Substitutions in a nanobody directed at a Lactococcus GCN5 N-acetyltransferase

The starting design is a 113-residue nanobody (VHH) modelled against a helical surface of the N-acetyltransferase GCN5 from Lactococcus. All structures and outcomes here come from computation, and none is measured experimentally.

Target sequence: MCDKIKIRLLQLSDFEQIWLLWNSVPGVGLRQWDDSESGIAAFLKRNPTTCFVAEKSGSILGCMLSGNDGRRGFIYHATVRTDMHYHGIGKAMLTEVLRSLKIEGIKKVNLVCFIENDKAQEFWQSQGFSFRRDLTYMEKEI

Starting nanobody sequence: QVQLQESGGGLVQPGGSLRLSCAASGTTFKYNFMGWYRQAPGKERELVASISRRKFTIYAESVEGRFTISRDNVKNTLYLQMNSLKPEDTAMYYCRDLDTDSWGQGTQVTVSS

Predicted structure:
């Protein structure tokens, strides 16, 4: 009986637990079609080695999606349960994400988070991420 | 249109138990993810427990081991069994359909000696 937290590749069979996890914390910007089961399946098909979960005894405690376009990596939906005493979970997942993206030939990874999400911003800064205050985020539906 | 109605709240002594129910209508209940949330006076609404259509569950750390979320897909009813209640569990409890982002009106739980 293993009571240790395990970092492993995210599998589509994790979807229901991950979706519950995403909905359990503030600051996760869910998009109906991107974050549906089929949307996640498509994402995993393109990014089979760079999405991770933190698991303990079959329960998902954290999730971190990442992918790349051959130039930059991008992290999506990095989430750890709100009982945040598992400080090392986020770092452990990020370590695996960065290692895997590096194997893919990626040397820089980006992310966005809501400007009101101070805890997320503090975490990313503690992990060596820097603000790009000289850029503006823009998007368009197609 | 989804309609959610909570019931089962009330006044209880510390250490007591309550069972909350949420009757759902106007929804495909058995396919939807459901949750219980609570809001104490002066505080933000927080997750208590949620359950997927295949019955995976997440609990807030403060209630894990004491509360149990469950669902009856025949009766379209969500439940929260609340054991070993503490004064800090005092709050308005809300049922939420996570797929439609629909909320019930709430039921009050008060834990006081």
């Amino acid at each position: 009986m293993c009571d240790k937290i395990k970092i492993r590749l995210l599998q589509l069979s994790d979807f229901e637990q991950i979706w519950l996890l995403w909905n359990s914390v503030p600051g996760v910007g869910l998009r109906q079609w991107d974050d549906s089961e089929s949307g996640i399946a498509a994402f995993l098909k393109r990014n089979p080695t760079t999405c991770f979960v933190a698991e303990k005894s079959g329960s998902i405690l954290g999730c971190m999606l990442s992918g790349n376009d051959g130039r930059r990596g991008f992290i999506y939906h990095a989430t750890v349960r709100t009982d945040m005493h598992y400080h090392g979970i986020g770092k452990a997942m990020l370590t695996e994400v960065l290692r895997s993206l590096k194997i893919e030939g990626i040397k820089k990874v980006n992310l966005v988070c809501f400007i009101e999400n101070d805890k997320a911003q503090e975490f990313w800064q503690s992990q060596g991420f820097s603000f790009r205050r000289d850029l503006t985020y823009m998007e368009k539906e197609i | 249109q989804v309609q959610l109605q909570e019931s089962g709240g009330g006044l209880v002594q510390p250490g007591g138990s309550l069972r909350l129910s949420c009757a759902a209508s106007g929804t495909t209940f058995k396919y939807n993810f459901m949750g219980w949330y609570r809001q104490a006076p002066g505080k933000e609404r927080e997750l208590v427990a949620s359950i997927s259509r295949r019955k995976f569950t997440i609990y807030a750390e403060s209630v894990e081991g004491r509360f149990t979320i469950s669902r009856d897909n025949v009766k379209n009813t969500l439940y929260l069994q609340m054991n070993s209640l503490k004064p800090e569990d005092t709050a308005m409890y809300y049922c939420r359909d996570l797929d439609t982002d629909s909320w019930g009106q709430g039921t009050q739980v008060t834990v006081s000696s």

Residues are numbered sequentially along each chain, without an antibody numbering scheme. The binder sits mainly on the target helix spanning Glu16 to Ser24. In CDR2, Ser52, Arg53, Arg54 and Phe56 gather around target Glu16, while Ile58 lies against target Leu20 and Leu21. Phe33 of CDR1 covers target Glu16, Trp19 and Leu20, and Leu98 of CDR3 rests on Trp19. Framework Leu47 meets target Ser24, and binder Tyr59, Glu61 and Glu64 reach a target loop bearing Arg81 and Asp83. Each variant is built on the running best, initially this design, and compared with it.

(1) Phe56Tyr is predicted to leave binding essentially as it is. Both rings lie against target Glu16 and Gln17, and the added hydroxyl makes no new hydrogen bond, which suggests that the ring provides the useful contact. Elsewhere, binder Glu61 loses its contact with target Asp83. The starting design remains the running best.

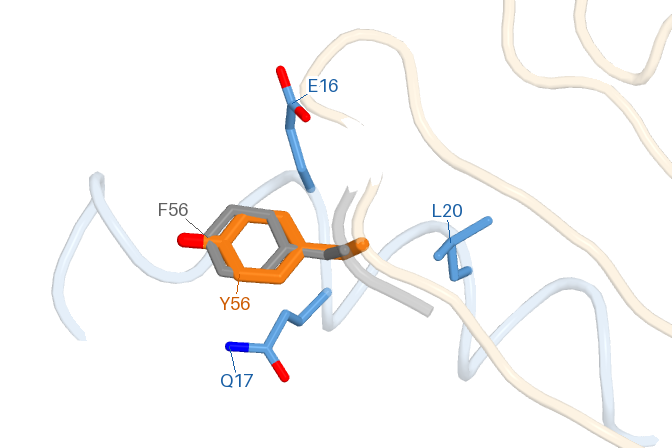
Phe56Tyr beside target Glu16, Gln17 and Leu20, with the old side chain in gray, the new one in orange and target residues in blue. Here and below, any dashes link polar atoms that lie close in one sampled model; the description keeps to bonds found in a majority of the models.

(2) Predicted binding after Arg53Lys and Ile58Leu together is stronger. In CDR2, Arg53 forms salt bridges with target Glu16 and Glu37, whereas Lys53 keeps the positive charge but only rests against Glu16. Position 58 retains target Leu20 and exchanges Leu21 for Ser24. Leucine branches farther from the backbone than isoleucine and may fit the helix better, but the gain cannot be assigned to either substitution alone. Both enter the running best.

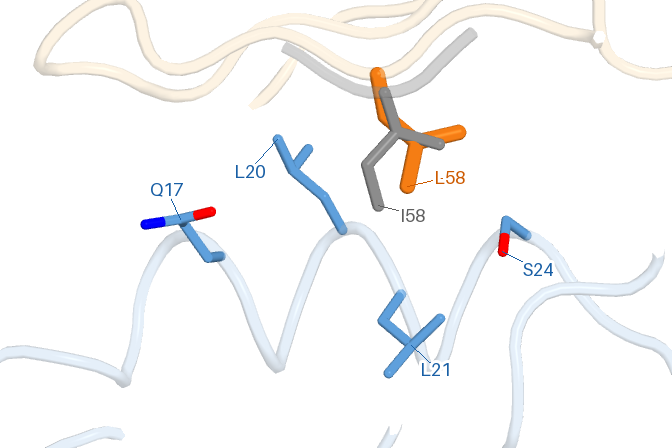
Ile58Leu with target Gln17, Leu20, Leu21 and Ser24.

(3) When Phe33Val and Arg54Asn are tried together, binding holds steady, according to the model. Of the three target residues under Phe33, valine reaches only Leu20. Asn54 replaces the salt bridge to target Glu16 with a hydrogen bond and keeps the backbone hydrogen bond. Binder Ser50 and Asp99 gain hydrogen bonds to target Ser24 and Trp19, respectively, and Leu58 reaches target Arg81. Binder Lys53 loses its contact with Glu16, and Glu64 its salt bridge with Arg81. These gains and losses may offset one another, and neither substitution is kept.

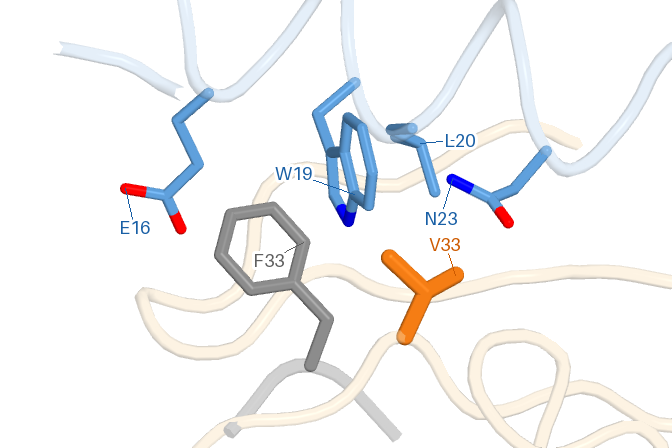
Phe33Val with target Glu16, Trp19, Leu20 and Asn23.

(4) In the Tyr59Arg variant, the modelled interaction with the target is preserved. This CDR2 position only grazes target Arg81 with either side chain, so it probably contributes little. The salt bridge from binder Glu64 to Arg81 disappears without evident cost. Tyr59 is retained.

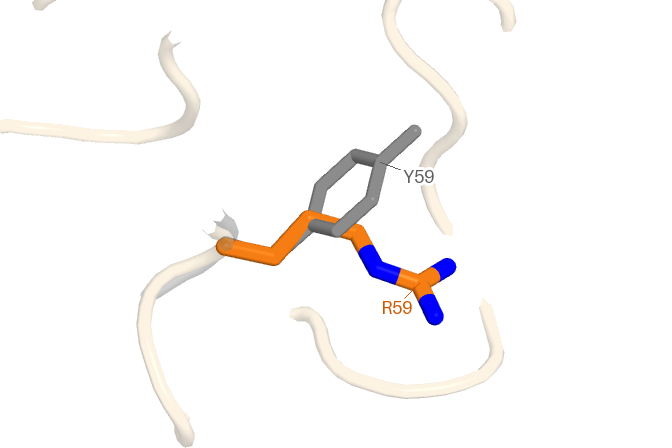
Tyr59Arg, with no target residue close enough to be drawn.

(5) In this model, Tyr31Glu appears to leave the nanobody better at binding the target. Neither tyrosine nor glutamate at this CDR1 position makes a lasting contact with the target, so the contacts do not explain the gain. An indirect effect on the loop is possible. Glu31 joins Lys53 and Leu58 in the running best.

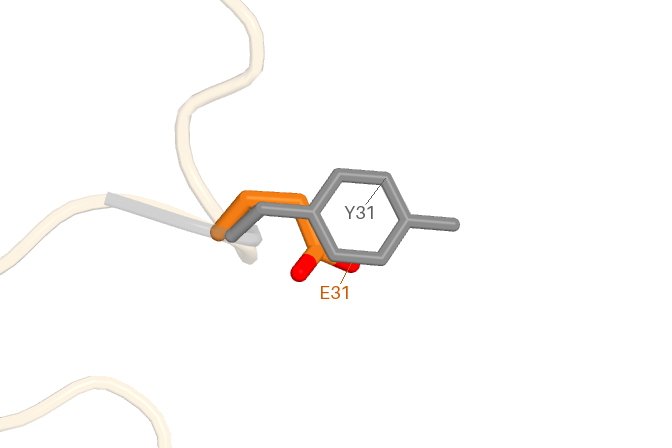
Tyr31Glu, shown without target residues because none lies close enough.

(6) With Phe56Ile and Leu58Ile, predicted binding weakens sharply. In the running best, Phe56 lies on target Glu16 and Gln17, and Leu58 spans Leu20, Leu21 and Ser24. The variant cannot be placed reliably on the target, so its contacts are unknown. Because the starting design accommodates Ile58, loss of the flat ring at position 56 is the likelier cause, although the pair does not isolate it. Both substitutions are discarded.

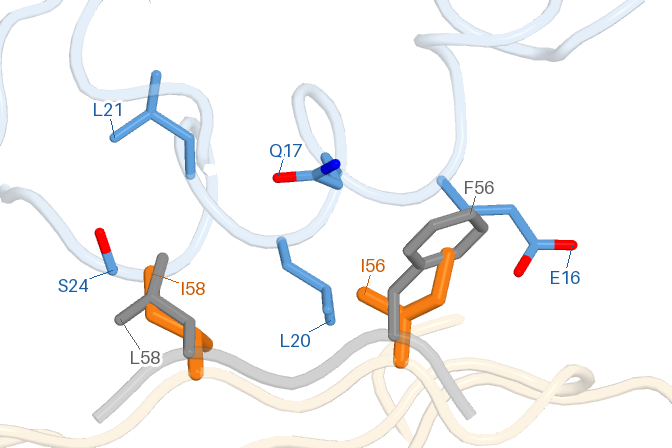
Phe56Ile and Leu58Ile with target Glu16, Gln17, Leu20, Leu21 and Ser24.

(7) The computed effect of Ile51Val is to leave binding much as before. Both side chains at this CDR2 position have only marginal contact with target Leu20, so removing one carbon plausibly matters little. Binder Tyr37 gains a hydrogen bond to the backbone of target Asn23, and Leu98 shifts from target Trp19 to Asn23, with no net benefit. The running best keeps Ile51.

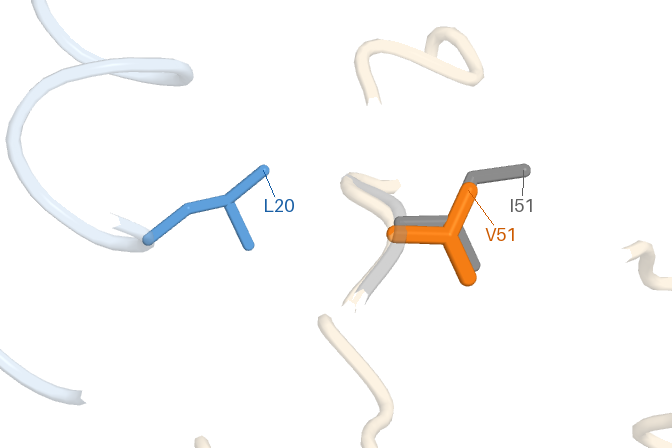
Ile51Val next to target Leu20.

(8) After Lys53Glu, predicted binding is much weaker. Lys53 rests against target Glu16, and the glutamate variant has no dependable binding pose. The substitution puts a negative charge near target Glu16 and Glu37, the acidic pair that the original arginine engages, so repulsion is a reasonable inference. Lys53 stays.

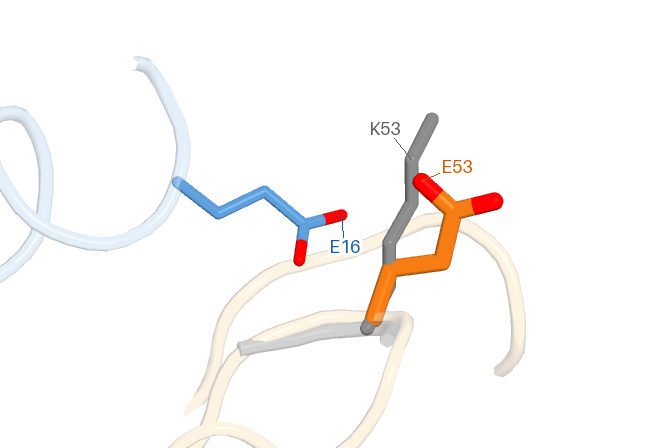
Lys53Glu next to target Glu16.

(9) When Leu98His is tried, binding to the target drops steeply in the model. Leucine at this CDR3 position lies against target Trp19, whereas histidine contacts Asn23. The same change of partner carries no penalty in variant 7, so the contacts alone do not account for the loss. The more polar, rigid imidazole may suit this site less well than a hydrophobic aliphatic chain. Leu98 is retained.

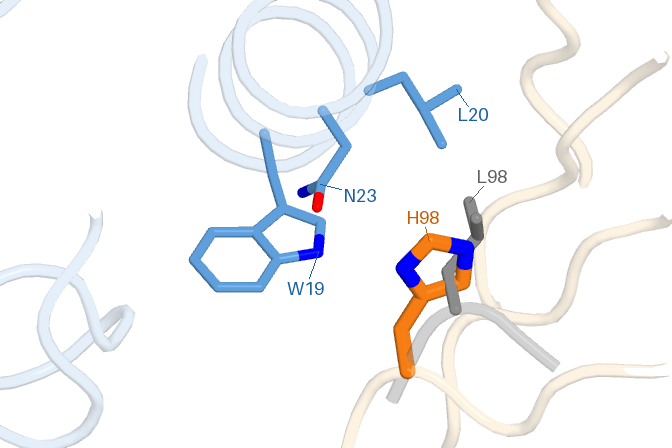
Leu98His with target Trp19, Leu20 and Asn23.

(10) In the variant carrying Arg54Asn alone, the computed interaction is maintained. Arg54 in the running best forms salt bridges with target Glu16 and Glu37. Asparagine gives up both but adds a hydrogen bond to Glu16, keeping the backbone hydrogen bond and close contact with that residue. A positive charge therefore seems dispensable here. The running best is unchanged.

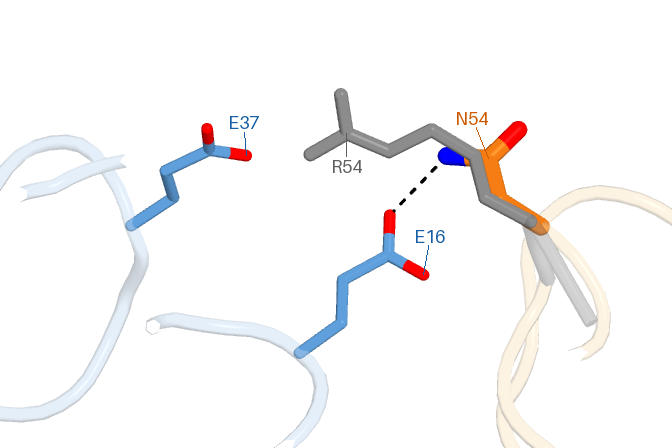
Arg54Asn with target Glu16 and Glu37.

(11) In the model, Arg54His leaves the nanobody no better or worse at binding. Like asparagine, histidine trades the salt bridges for a hydrogen bond to target Glu16 and preserves the backbone hydrogen bond. Neighbouring binder Lys53 loses its contact with Glu16, apparently at little cost. The substitution is not carried forward.

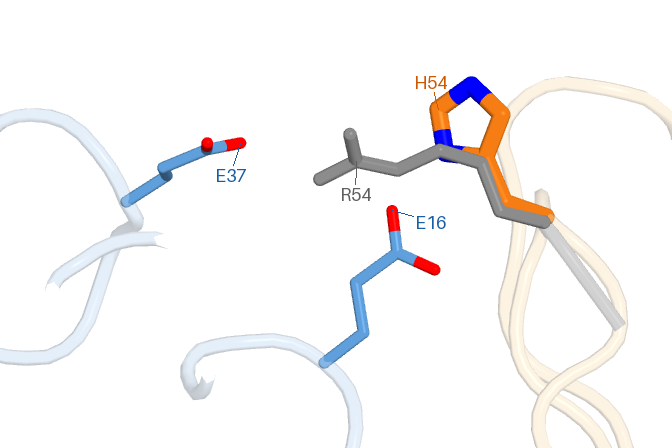
Arg54His with target Glu16 and Glu37.

(12) With Ser50Tyr and Ser52Tyr, modelled binding weakens greatly. Of these two CDR2 serines, Ser50 just brushes target Leu20, while Ser52 hydrogen-bonds to Glu16 and fits against Glu16 and Leu20. The variant yields no reliable pose. Two large rings probably cannot fit where the binder approaches the helix so closely, although their separate effects are unresolved. Both serines are kept.

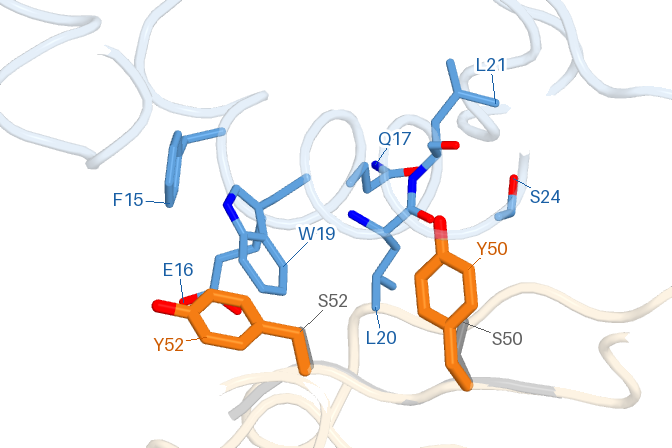
Ser50Tyr and Ser52Tyr laid onto the earlier design's pose, with target residues including Glu16, Trp19, Leu20 and Ser24.

(13) Arg54Lys is expected to leave binding about where it is. Despite its charge, lysine reproduces neither of arginine's salt bridges, but it retains the backbone hydrogen bond and close contact with target Glu16. All four side chains tried here share those two features, which suggests that they matter more than the chemistry at the tip. Arg54 remains.

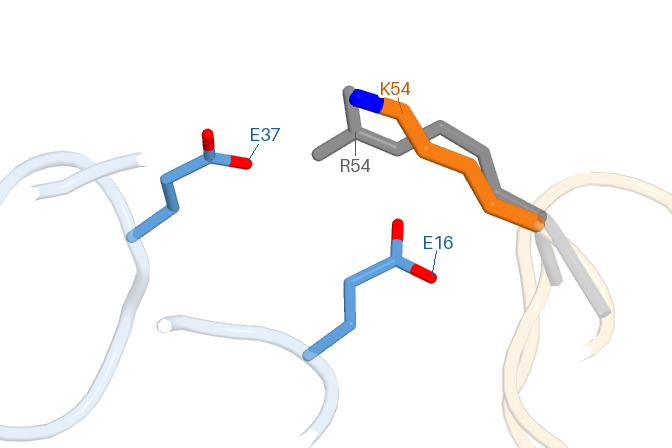
Arg54Lys with target Glu16 and Glu37.

(14) Binding after Phe33Ala is computed to be stronger. Phenylalanine covers target Glu16, Trp19 and Leu20, whereas alanine only skims the latter two. Binder Asp99 gains a hydrogen bond to Trp19, Tyr37 gains one to the backbone of target Asn23, and Leu98 moves from Trp19 to Asn23. Removing the ring may let CDR3 and the framework settle against the helix. This is uncertain, since the Asp99 bond also appears in variant 3 and the other changes in variant 7, neither with a net gain. Ala33 enters the running best.

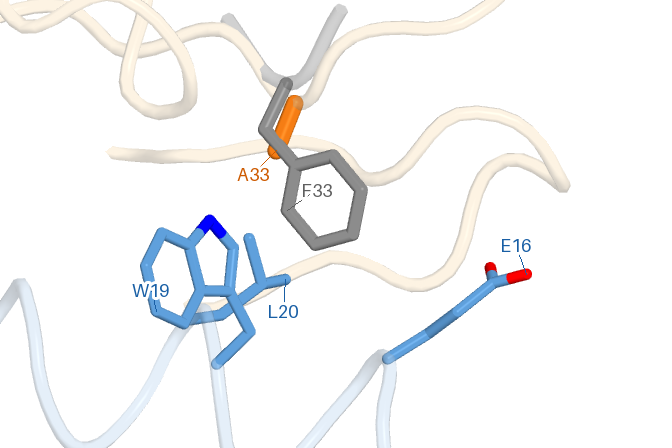
Phe33Ala with target Glu16, Trp19 and Leu20.

(15) When Ser50Trp is tried, binding falls markedly, according to the model. Serine makes only slight contact with target Leu20, and with tryptophan no trustworthy pose emerges. Together with variant 12, this suggests that the space beside Leu20 is too small for an aromatic side chain. Ser50 stays.

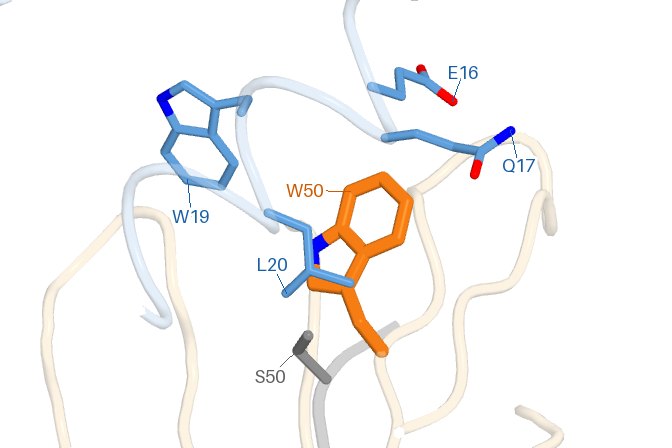
Ser50Trp with target Glu16, Gln17, Trp19 and Leu20.

(16) In the Ser52Arg variant, the predicted interaction is severely weakened. Serine hydrogen-bonds to target Glu16 and sits snugly against Glu16 and Leu20, while the arginine variant cannot be positioned with confidence. Arginine could in principle pair with the glutamate, but it probably lacks room, as tyrosine may in variant 12. The substitution is discarded.

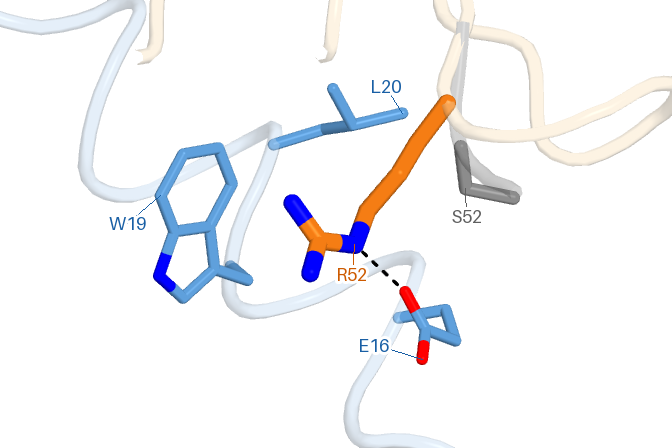
Ser52Arg with target Glu16, Trp19 and Leu20.

The best design overall is variant 14, which carries Tyr31Glu, Phe33Ala, Arg53Lys and Ile58Leu. It is predicted to bind far better than the starting design, and its interface is modelled with confidence.

Final nanobody sequence: QVQLQESGGGLVQPGGSLRLSCAASGTTFKENAMGWYRQAPGKERELVASISKRKFTLYAESVEGRFTISRDNVKNTLYLQMNSLKPEDTAMYYCRDLDTDSWGQGTQVTVSS

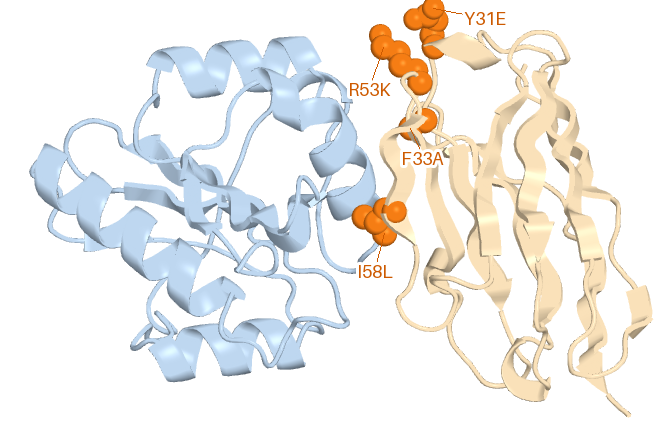
The whole final complex, with the target in pale blue, the binder in pale orange and the side chains that differ from the start as orange spheres.

The predictions favor a binder that surrounds target Glu16 with CDR2 and fits closely along the rest of the helix. Around Glu16, they favor a small hydrogen-bonding serine at binder position 52, a positive side chain at 53 and an aromatic ring at 56. Position 54 accepts arginine, lysine, asparagine or histidine, each with its backbone hydrogen bond intact. Farther along, binder Leu58 and Leu47 provide hydrophobic contact with the stretch from target Leu20 to Ser24. Binder Tyr37, Arg96 and Leu98 engage target Asn23, and Asp99 hydrogen-bonds to Trp19. Alanine is favored over phenylalanine at 33, as is glutamate over tyrosine at 31, the latter for no reason visible in the contacts. The contacts with target Arg81 and Asp83 appear secondary. The predictions argue against bulk at binder positions 50 and 52, a negative charge at 53, histidine at 98, and isoleucine at 56 and 58 together.